Student: How does a small protein grip a site where an exposed strand edge needs hydrogen-bond partners, nonpolar side chains lie beside it, and charges of both signs sit nearby? The target is a short chain dehydrogenase-like proteobacteria domain-containing protein from Sphingomonas, and the design is a 63-residue minibinder.

Target: MVRLTLESDGDIVSLIRRAEAESIVVVVQASANALWTALARAAIPPLAIERAPDCRVNAVFAEEGAREDDVDAAAVFLDHARSTTGQIIDVRPPGLG

Starting binder: NSDNYRVTLMPEDPKYKVDDPDALLLVEVVNLKTGGTMRLSGIDTLAAAEEIYRDKVSFFSQL

Folding the sequences together gives this model.
Amino acid sequence: MVRLTLESDGDIVSLIRRAEAESIVVVVQASANALWTALARAAIPPLAIERAPDCRVNAVFAEEGAREDDVDAAAVFLDHARSTTGQIIDVRPPGLG
Amino acid sequence: NSDNYRVTLMPEDPKYKVDDPDALLLVEVVNLKTGGTMRLSGIDTLAAAEEIYRDKVSFFSQL
């Protein structure tokens, strides 16, 4: 498994295409740029199709304030879920009822 | 479900029923110790959502 971190304004396509693994999990950090975030999210299913079946591609989108432990648990789940590709988990911070 | 995590299958838009063919579904995991949440959304069939639900219950019950 390769876990990659994508910062705001990063190029998600280049990041994923360069990686060599049987399982890629991209952790996408919170960004104020809504268009960039939407484009990054939209790129995950097509990149998963491109890399299938030999490499699974999934992503974790961390909202502002999300706990690192919850982000880590989401990433570990996506890596261990061997039937999972092209999926996105959104991780939210605690306590906003 | 476990003592530390709760896994729930629900429609993204609460006005829809879970078995409505027009409803998109989500699977949510709540960390019961912290209150943090993880959501996998955009699921377009109940069968797919149920499979994801079972996988998450299995995974998080081991934690």
């Amino acid at each position: 498994m390769v876990r990659l971190t994508l910062e705001s304004d990063g190029d998600i396509v280049s990041l994923i295409r360069r990686a060599e693994a049987e399982s890629i999990v991209v952790v996408v950090q919170a960004s104020a740029n809504a268009l960039w975030t939407a484009l990054a999210r939209a790129a995950i299913p097509p990149l998963a199709i491109e890399r299938a079946p030999d490499c699974r591609v999934n992503a974790v989108f961390a909202e502002e304030g999300a706990r690192e432990d919850d982000v880590d648990a989401a990433a570990v789940f996506l890596d261990h879920a061997r039937s999972t590709t092209g999926q996105i988990i959104d991780v939210r911070p605690p306590g906003l009822g | 479900n476990s003592d530390n995590y709760r896994v729930t299958l629900m429609p993204e838009d609460p006005k829809y029923k879970v078995d409505d063919p027009d409803a998109l579904l989500l699977v949510e995991v709540v960390n019961l110790k912290t209150g943090g949440t993880m959501r996998l959304s955009g699921i377009d069939t109940l069968a797919a959502a149920e499979e994801i639900y079972r996988d998450k219950v299995s995974f998080f019950s081991q934690l």

Tutor: Nothing here is measured experimentally; both the structures and the effects on binding are computed predictions. The binder's third strand pairs with that edge, T37 and R39 making backbone hydrogen bonds to target R92 and D90. Between and beside them, binder M38 rests on target D70 and A74, and L40 on Q87 and I89. The binder's helix covers target A73, V76 and F77. Each trial alters the best design so far.

Student: What does T34G do, in a binder loop?

Tutor: Predicted binding is unchanged. Threonine rests against target R67, whereas glycine only grazes R67 and P94, so that packing seems to contribute little. The starting design stays.

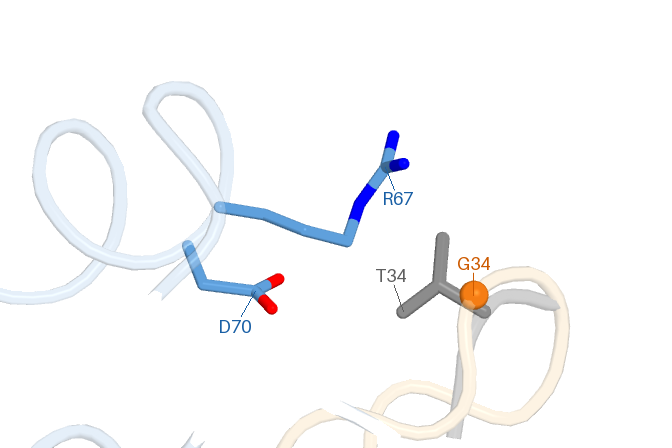
Binder T34G near target R67 and D70, with the old side chain gray, the new one orange and target residues blue, as in all the close-ups. Only one of the repeated predictions is pictured each time, with dashes for its possible hydrogen bonds; the text goes by what most predictions agree on, which may be fewer bonds.

Student: And E51V/F59R, both in the binder's helix?

Tutor: The pair is predicted to impair binding severely. E51 hardly reaches target S83, but F59 lies against V76 and F77, and the variant has no reliable docked position. Putting a charge on that nonpolar patch is the likelier cause, though the changes are not separated.

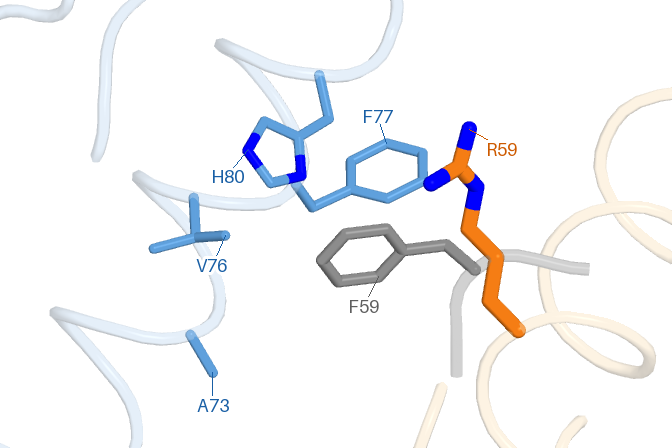
Binder F59R with target A73, V76, F77 and H80.

Student: How does M38R/E51D fare?

Tutor: Predicted binding is greatly reduced, and the binder's placement becomes uncertain. M38 fits against target D70 and A74. Arginine might seem a partner for D70, but it may have to bury its charge there. This trial alone cannot exclude a cost from shortening E51.

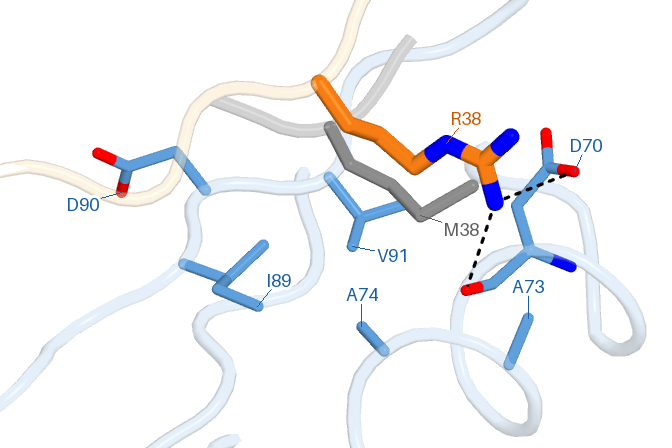
Binder M38R among target D70, A73, A74, I89, D90 and V91.

Student: What about M38L alone?

Tutor: It makes no appreciable difference to predicted binding. Leucine keeps methionine's contacts with target D70 and A74 and also reaches I89. Another aliphatic side chain apparently serves, but an added contact need not be a gain. M38 is kept.

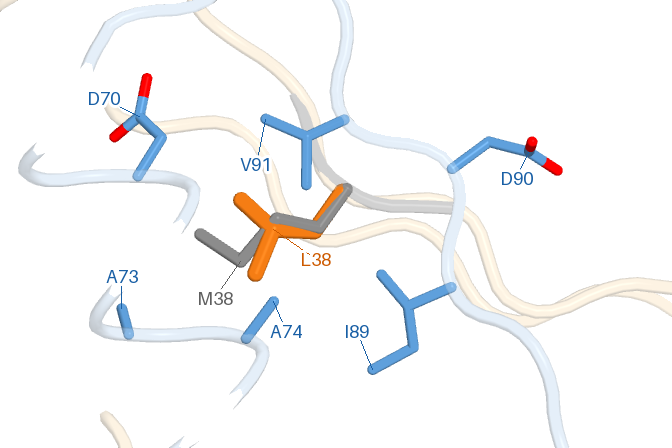
Binder M38L with target D70, A73, A74, I89, D90 and V91.

Student: What happens with F60D in the helix?

Tutor: Predicted binding is reduced. The phenylalanine ring covers target A73, and with aspartate no dependable complex emerges. Alanine's methyl group offers a carboxylate nothing to pair with, so the change probably loses nonpolar packing and makes it costly to shed water.

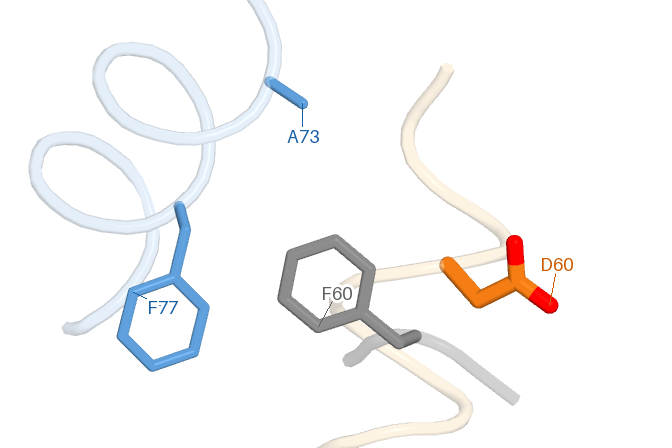
Binder F60D beside target A73 and F77.

Student: And N31K, on the second strand?

Tutor: This is predicted to impair binding. N31 hydrogen-bonds to target D70, while the lysine variant cannot be placed with confidence. Opposite charges look attractive, but lysine may be too long to reproduce the short amide's geometry, and target R67 is also nearby.

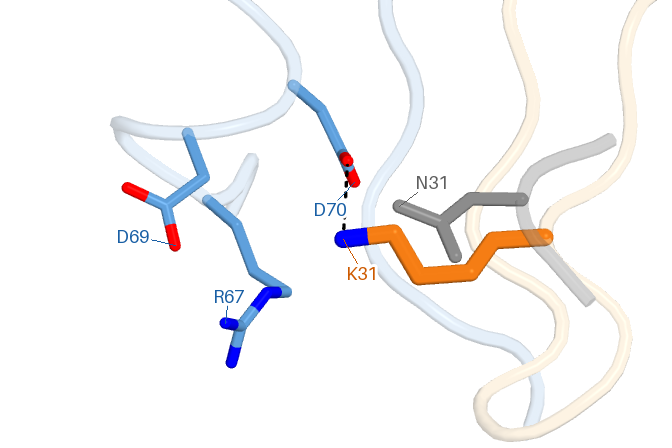
Binder N31K near target R67, D69 and D70.

Student: What comes of T34D/T37E?

Tutor: Together they reduce predicted binding. Originally T34 leans on target R67 and T37 pairs with R92; afterward the arrangement is unclear. Acids near arginines evidently guarantee nothing. T37 bonds through its backbone, so losing threonine's preference for strands could matter, but either change may be responsible.

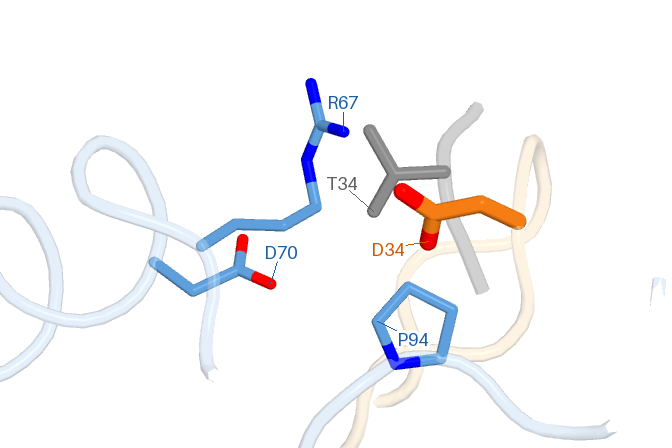
Binder T34D with target R67, D70 and P94.

Student: How about T37M by itself?

Tutor: Again, predicted binding is reduced, with no trustworthy pose. Methionine has the same backbone groups to offer target R92. However, like glutamate, it lacks threonine's branch near the backbone, which may help hold the strand in shape for pairing.

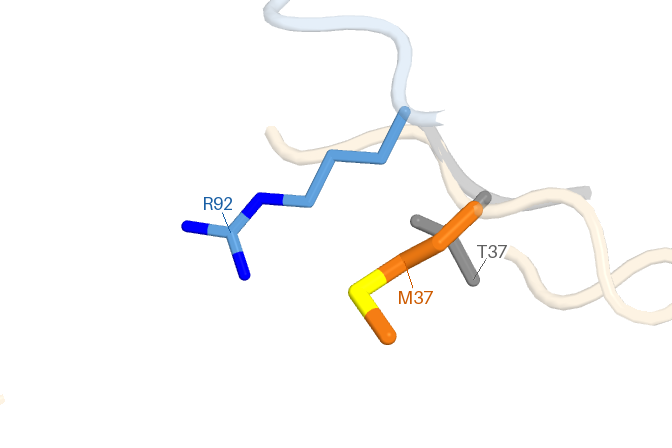
Binder T37M beside target R92.

Student: What does G36W do on that strand?

Tutor: It is predicted to impair binding drastically. G36 brushes target D70, R92, P93 and P94, and the tryptophan variant finds no convincing fit. Light contacts need not mean spare room: glycine may allow a close approach, or a backbone shape, that a large ring prevents.

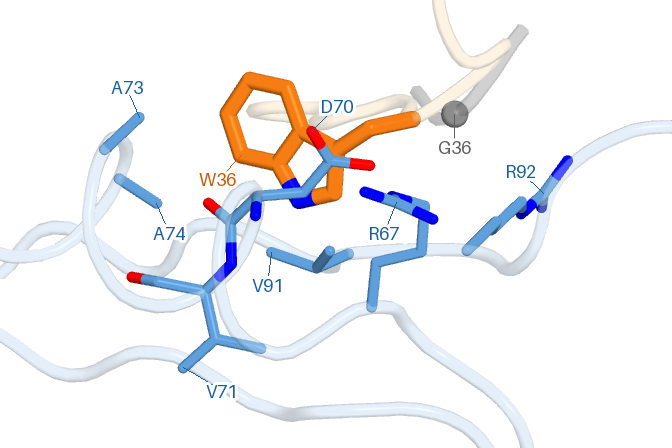
Binder G36W, laid onto the earlier design's pose, with target R67, D70, V71, A73, A74, V91 and R92.

Student: And L40W/F59H?

Tutor: Predicted binding is sharply reduced. L40 sits against target Q87 and I89, and F59 against V76 and F77; with both replaced, the docking is unresolved. Tryptophan may crowd the strand, while histidine, like the earlier arginine, brings polarity to a greasy patch. Their shares of the loss are unknown.

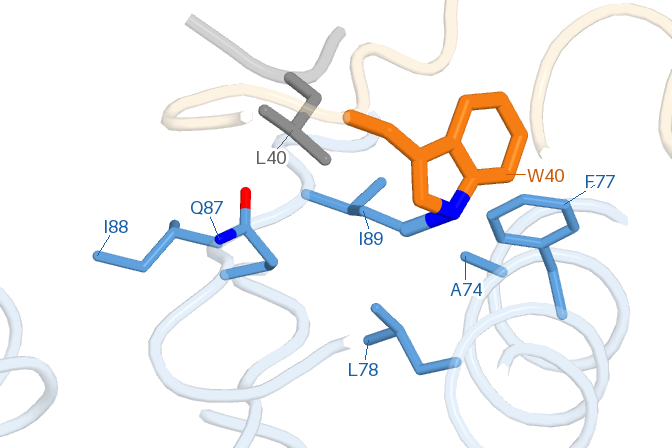
Binder L40W with target A74, F77, L78, Q87, I88 and I89.

Student: What does E51D do without a partner?

Tutor: It leaves predicted binding essentially unchanged, so it is not kept. Glutamate's faint contact with target S83 gives way to no steady contact with the shorter aspartate. That points to M38R as the main problem in the earlier pair.

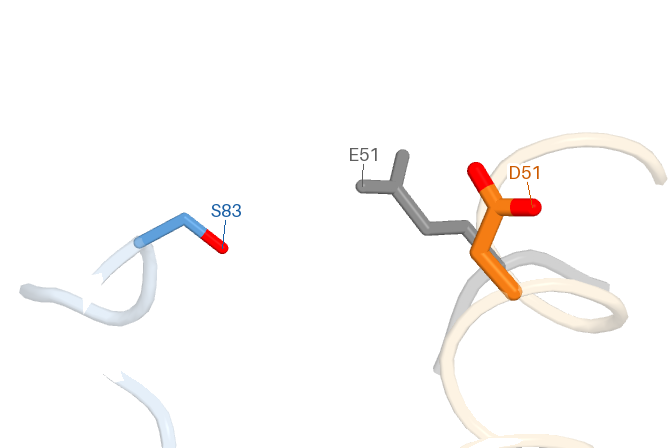
Binder E51D near target S83.

Student: How does T34R/G36Q turn out?

Tutor: The pair is predicted to impair binding heavily, leaving the binder's position in doubt. Arginine replaces a threonine lying against target R67 and could be repelled. Glutamine adds bulk where glycine skims D70 and R92. The latter echoes G36W, though neither change is isolated here.

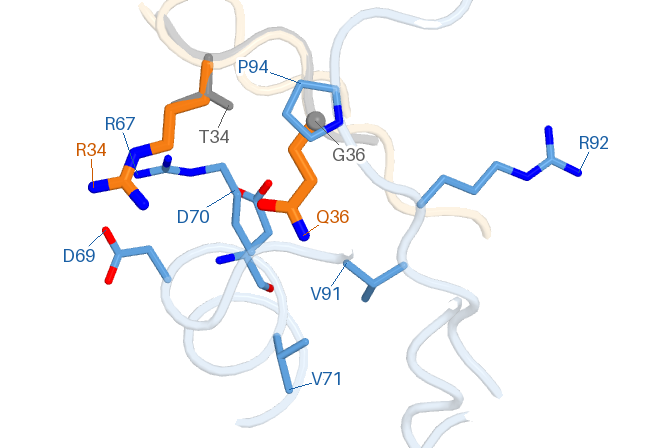
Binder T34R/G36Q, laid onto the earlier design's pose, with target R67, D69, D70, V71, V91, R92 and P94.

Student: What about M38H?

Tutor: With histidine, predicted binding is reduced. Methionine's packing on target D70 and A74 has no reliably modelled replacement. Since leucine is tolerated while histidine and the arginine-containing pair are not, this spot seems to prefer an aliphatic side chain, despite the neighboring acid.

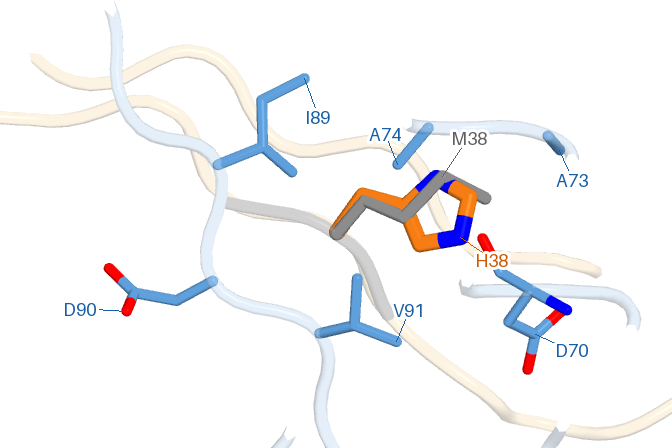
Binder M38H among target D70, A73, A74, I89, D90 and V91.

Student: And D55V in the helix?

Tutor: Predicted binding stays about the same. Valine lies against target F77 as aspartate does, and binder M38 picks up a contact with target V91. Position 55 may be exposed enough that removing its charge earns little. The starting design is still the best so far.

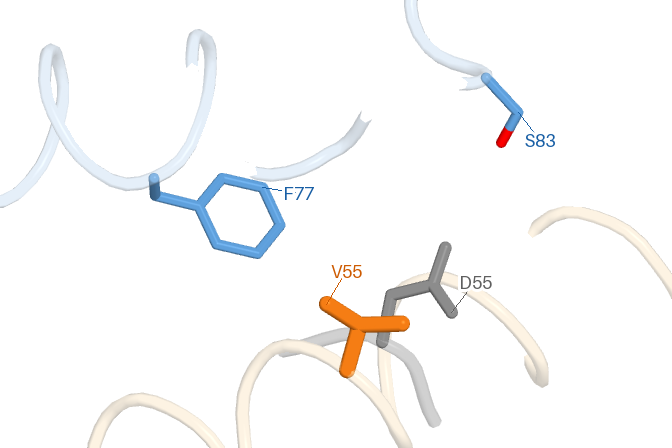
Binder D55V with target F77 and S83.

Student: What is the effect of R39Q/E51R?

Tutor: Predicted binding is improved, and this becomes the best design so far. Binder R39 sits close to target R92, positive against positive. Glutamine keeps the backbone bond to D90, removes the like charge and hydrogen-bonds to R92. R51, like the glutamate before it, only grazes S83. Relief of repulsion is a plausible explanation, but neither change is tested alone.

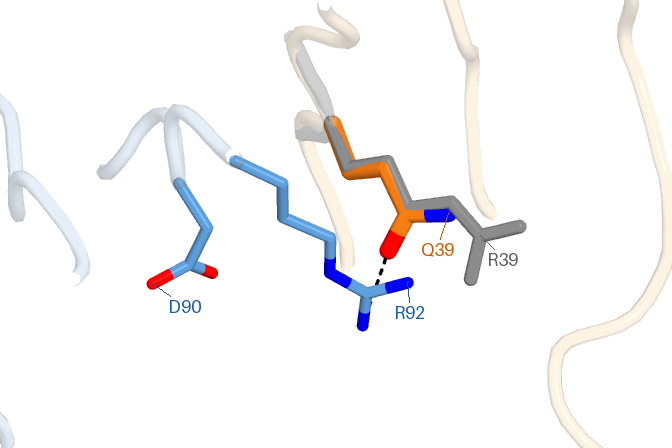
Binder R39Q beside target D90 and R92.

Student: What does T34G do on this new background?

Tutor: Once more, predicted binding is unchanged. Threonine's packing on target R67 dwindles to glycine's light touch on R67 and P94. The side chain looks dispensable in both settings, but removing it gains nothing, so T34 stays.

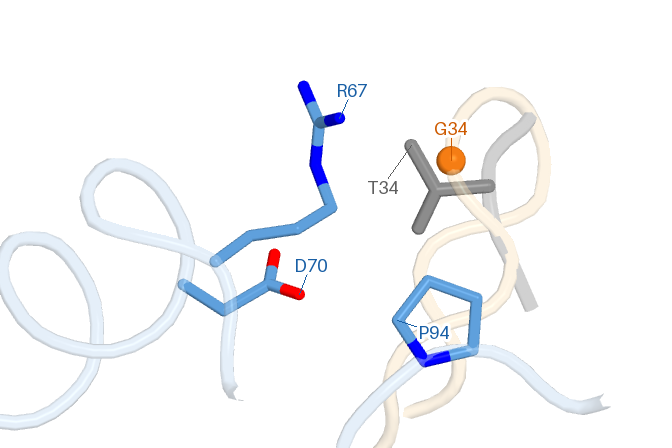
Binder T34G with target R67, D70 and P94.

Student: And Y53H in the helix?

Tutor: It is predicted to improve binding and is carried forward. Neither tyrosine nor histidine touches the target steadily, so the contacts do not explain the gain. An effect on the binder's own packing is possible, but that is conjecture.

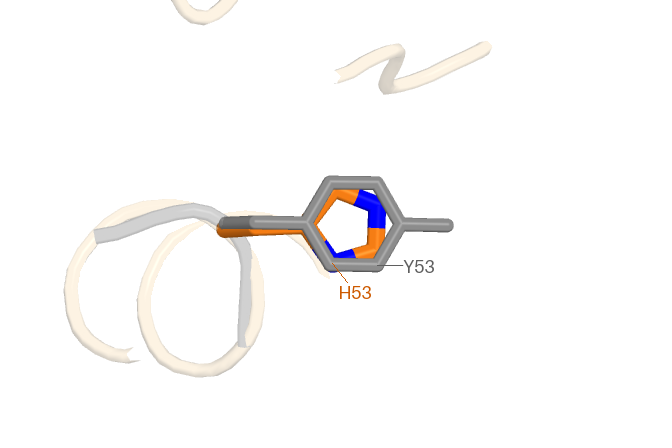
Binder Y53H, with no target residue close enough to be drawn.

Student: What happens with K56M?

Tutor: Predicted binding is greatly improved, and the change is kept. Lysine lies against target F77; methionine holds that contact and extends to I89. It offers similar length and flexibility without the charge, which probably lets it settle between nonpolar residues of the target's helix and strand.

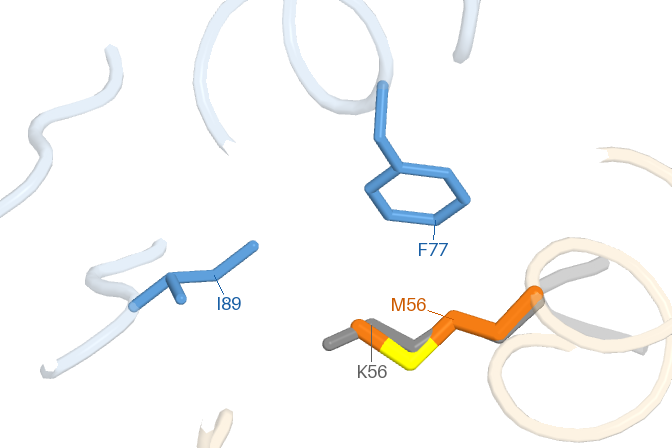
Binder K56M with target F77 and I89.

Student: Which design is best overall?

Tutor: The one carrying R39Q/E51R/Y53H/K56M. Its predicted binding is greatly improved over the start, and its interface is modelled with confidence.

Final binder: NSDNYRVTLMPEDPKYKVDDPDALLLVEVVNLKTGGTMQLSGIDTLAAAERIHRDMVSFFSQL

In this complex, binder R51 hydrogen-bonds to target S83, M38 also reaches I89 and V91, and F59 also reaches H80. Q39 keeps its backbone bond to D90, but its hydrogen bond to R92 no longer appears, so that detail deserves less weight.

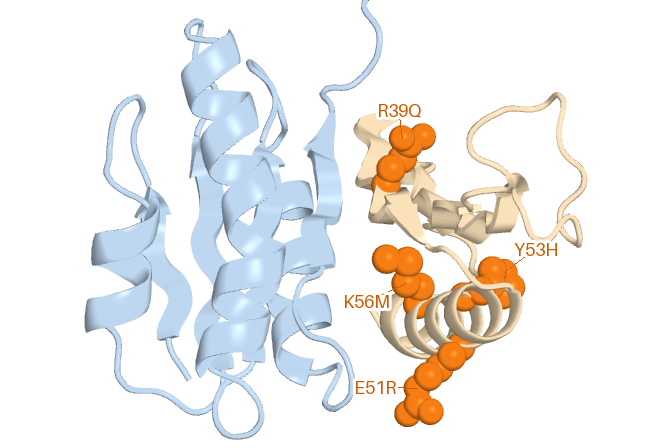
The whole final complex, with the target pale blue, the binder pale orange and side chains that differ from the start as orange spheres.

Student: So what does this target want from a binder?

Tutor: The predictions favor a strand paired with target D90 and R92, with nonpolar packing alongside. On the binder, that means glycine at 36, threonine at 37, methionine or leucine at 38, and a short amide at 31 for target D70. Neutral glutamine at 39 and arginine at 51 are favored as a pair.

In the helix, methionine at 56, against target F77 and I89, gives the largest predicted gain. Phenylalanine at 60 suits target A73. Leucine at 40 and phenylalanine at 59 are worth keeping, although they are only tested in pairs. Histidine at 53 is favored for unclear reasons, while 34 and 55 allow some latitude.

The predictions argue against bulk at 36, polar or charged replacements at 38, 56 and 60, and probably a positive charge facing target R92. They also discourage adding a charge merely because an opposite one lies nearby.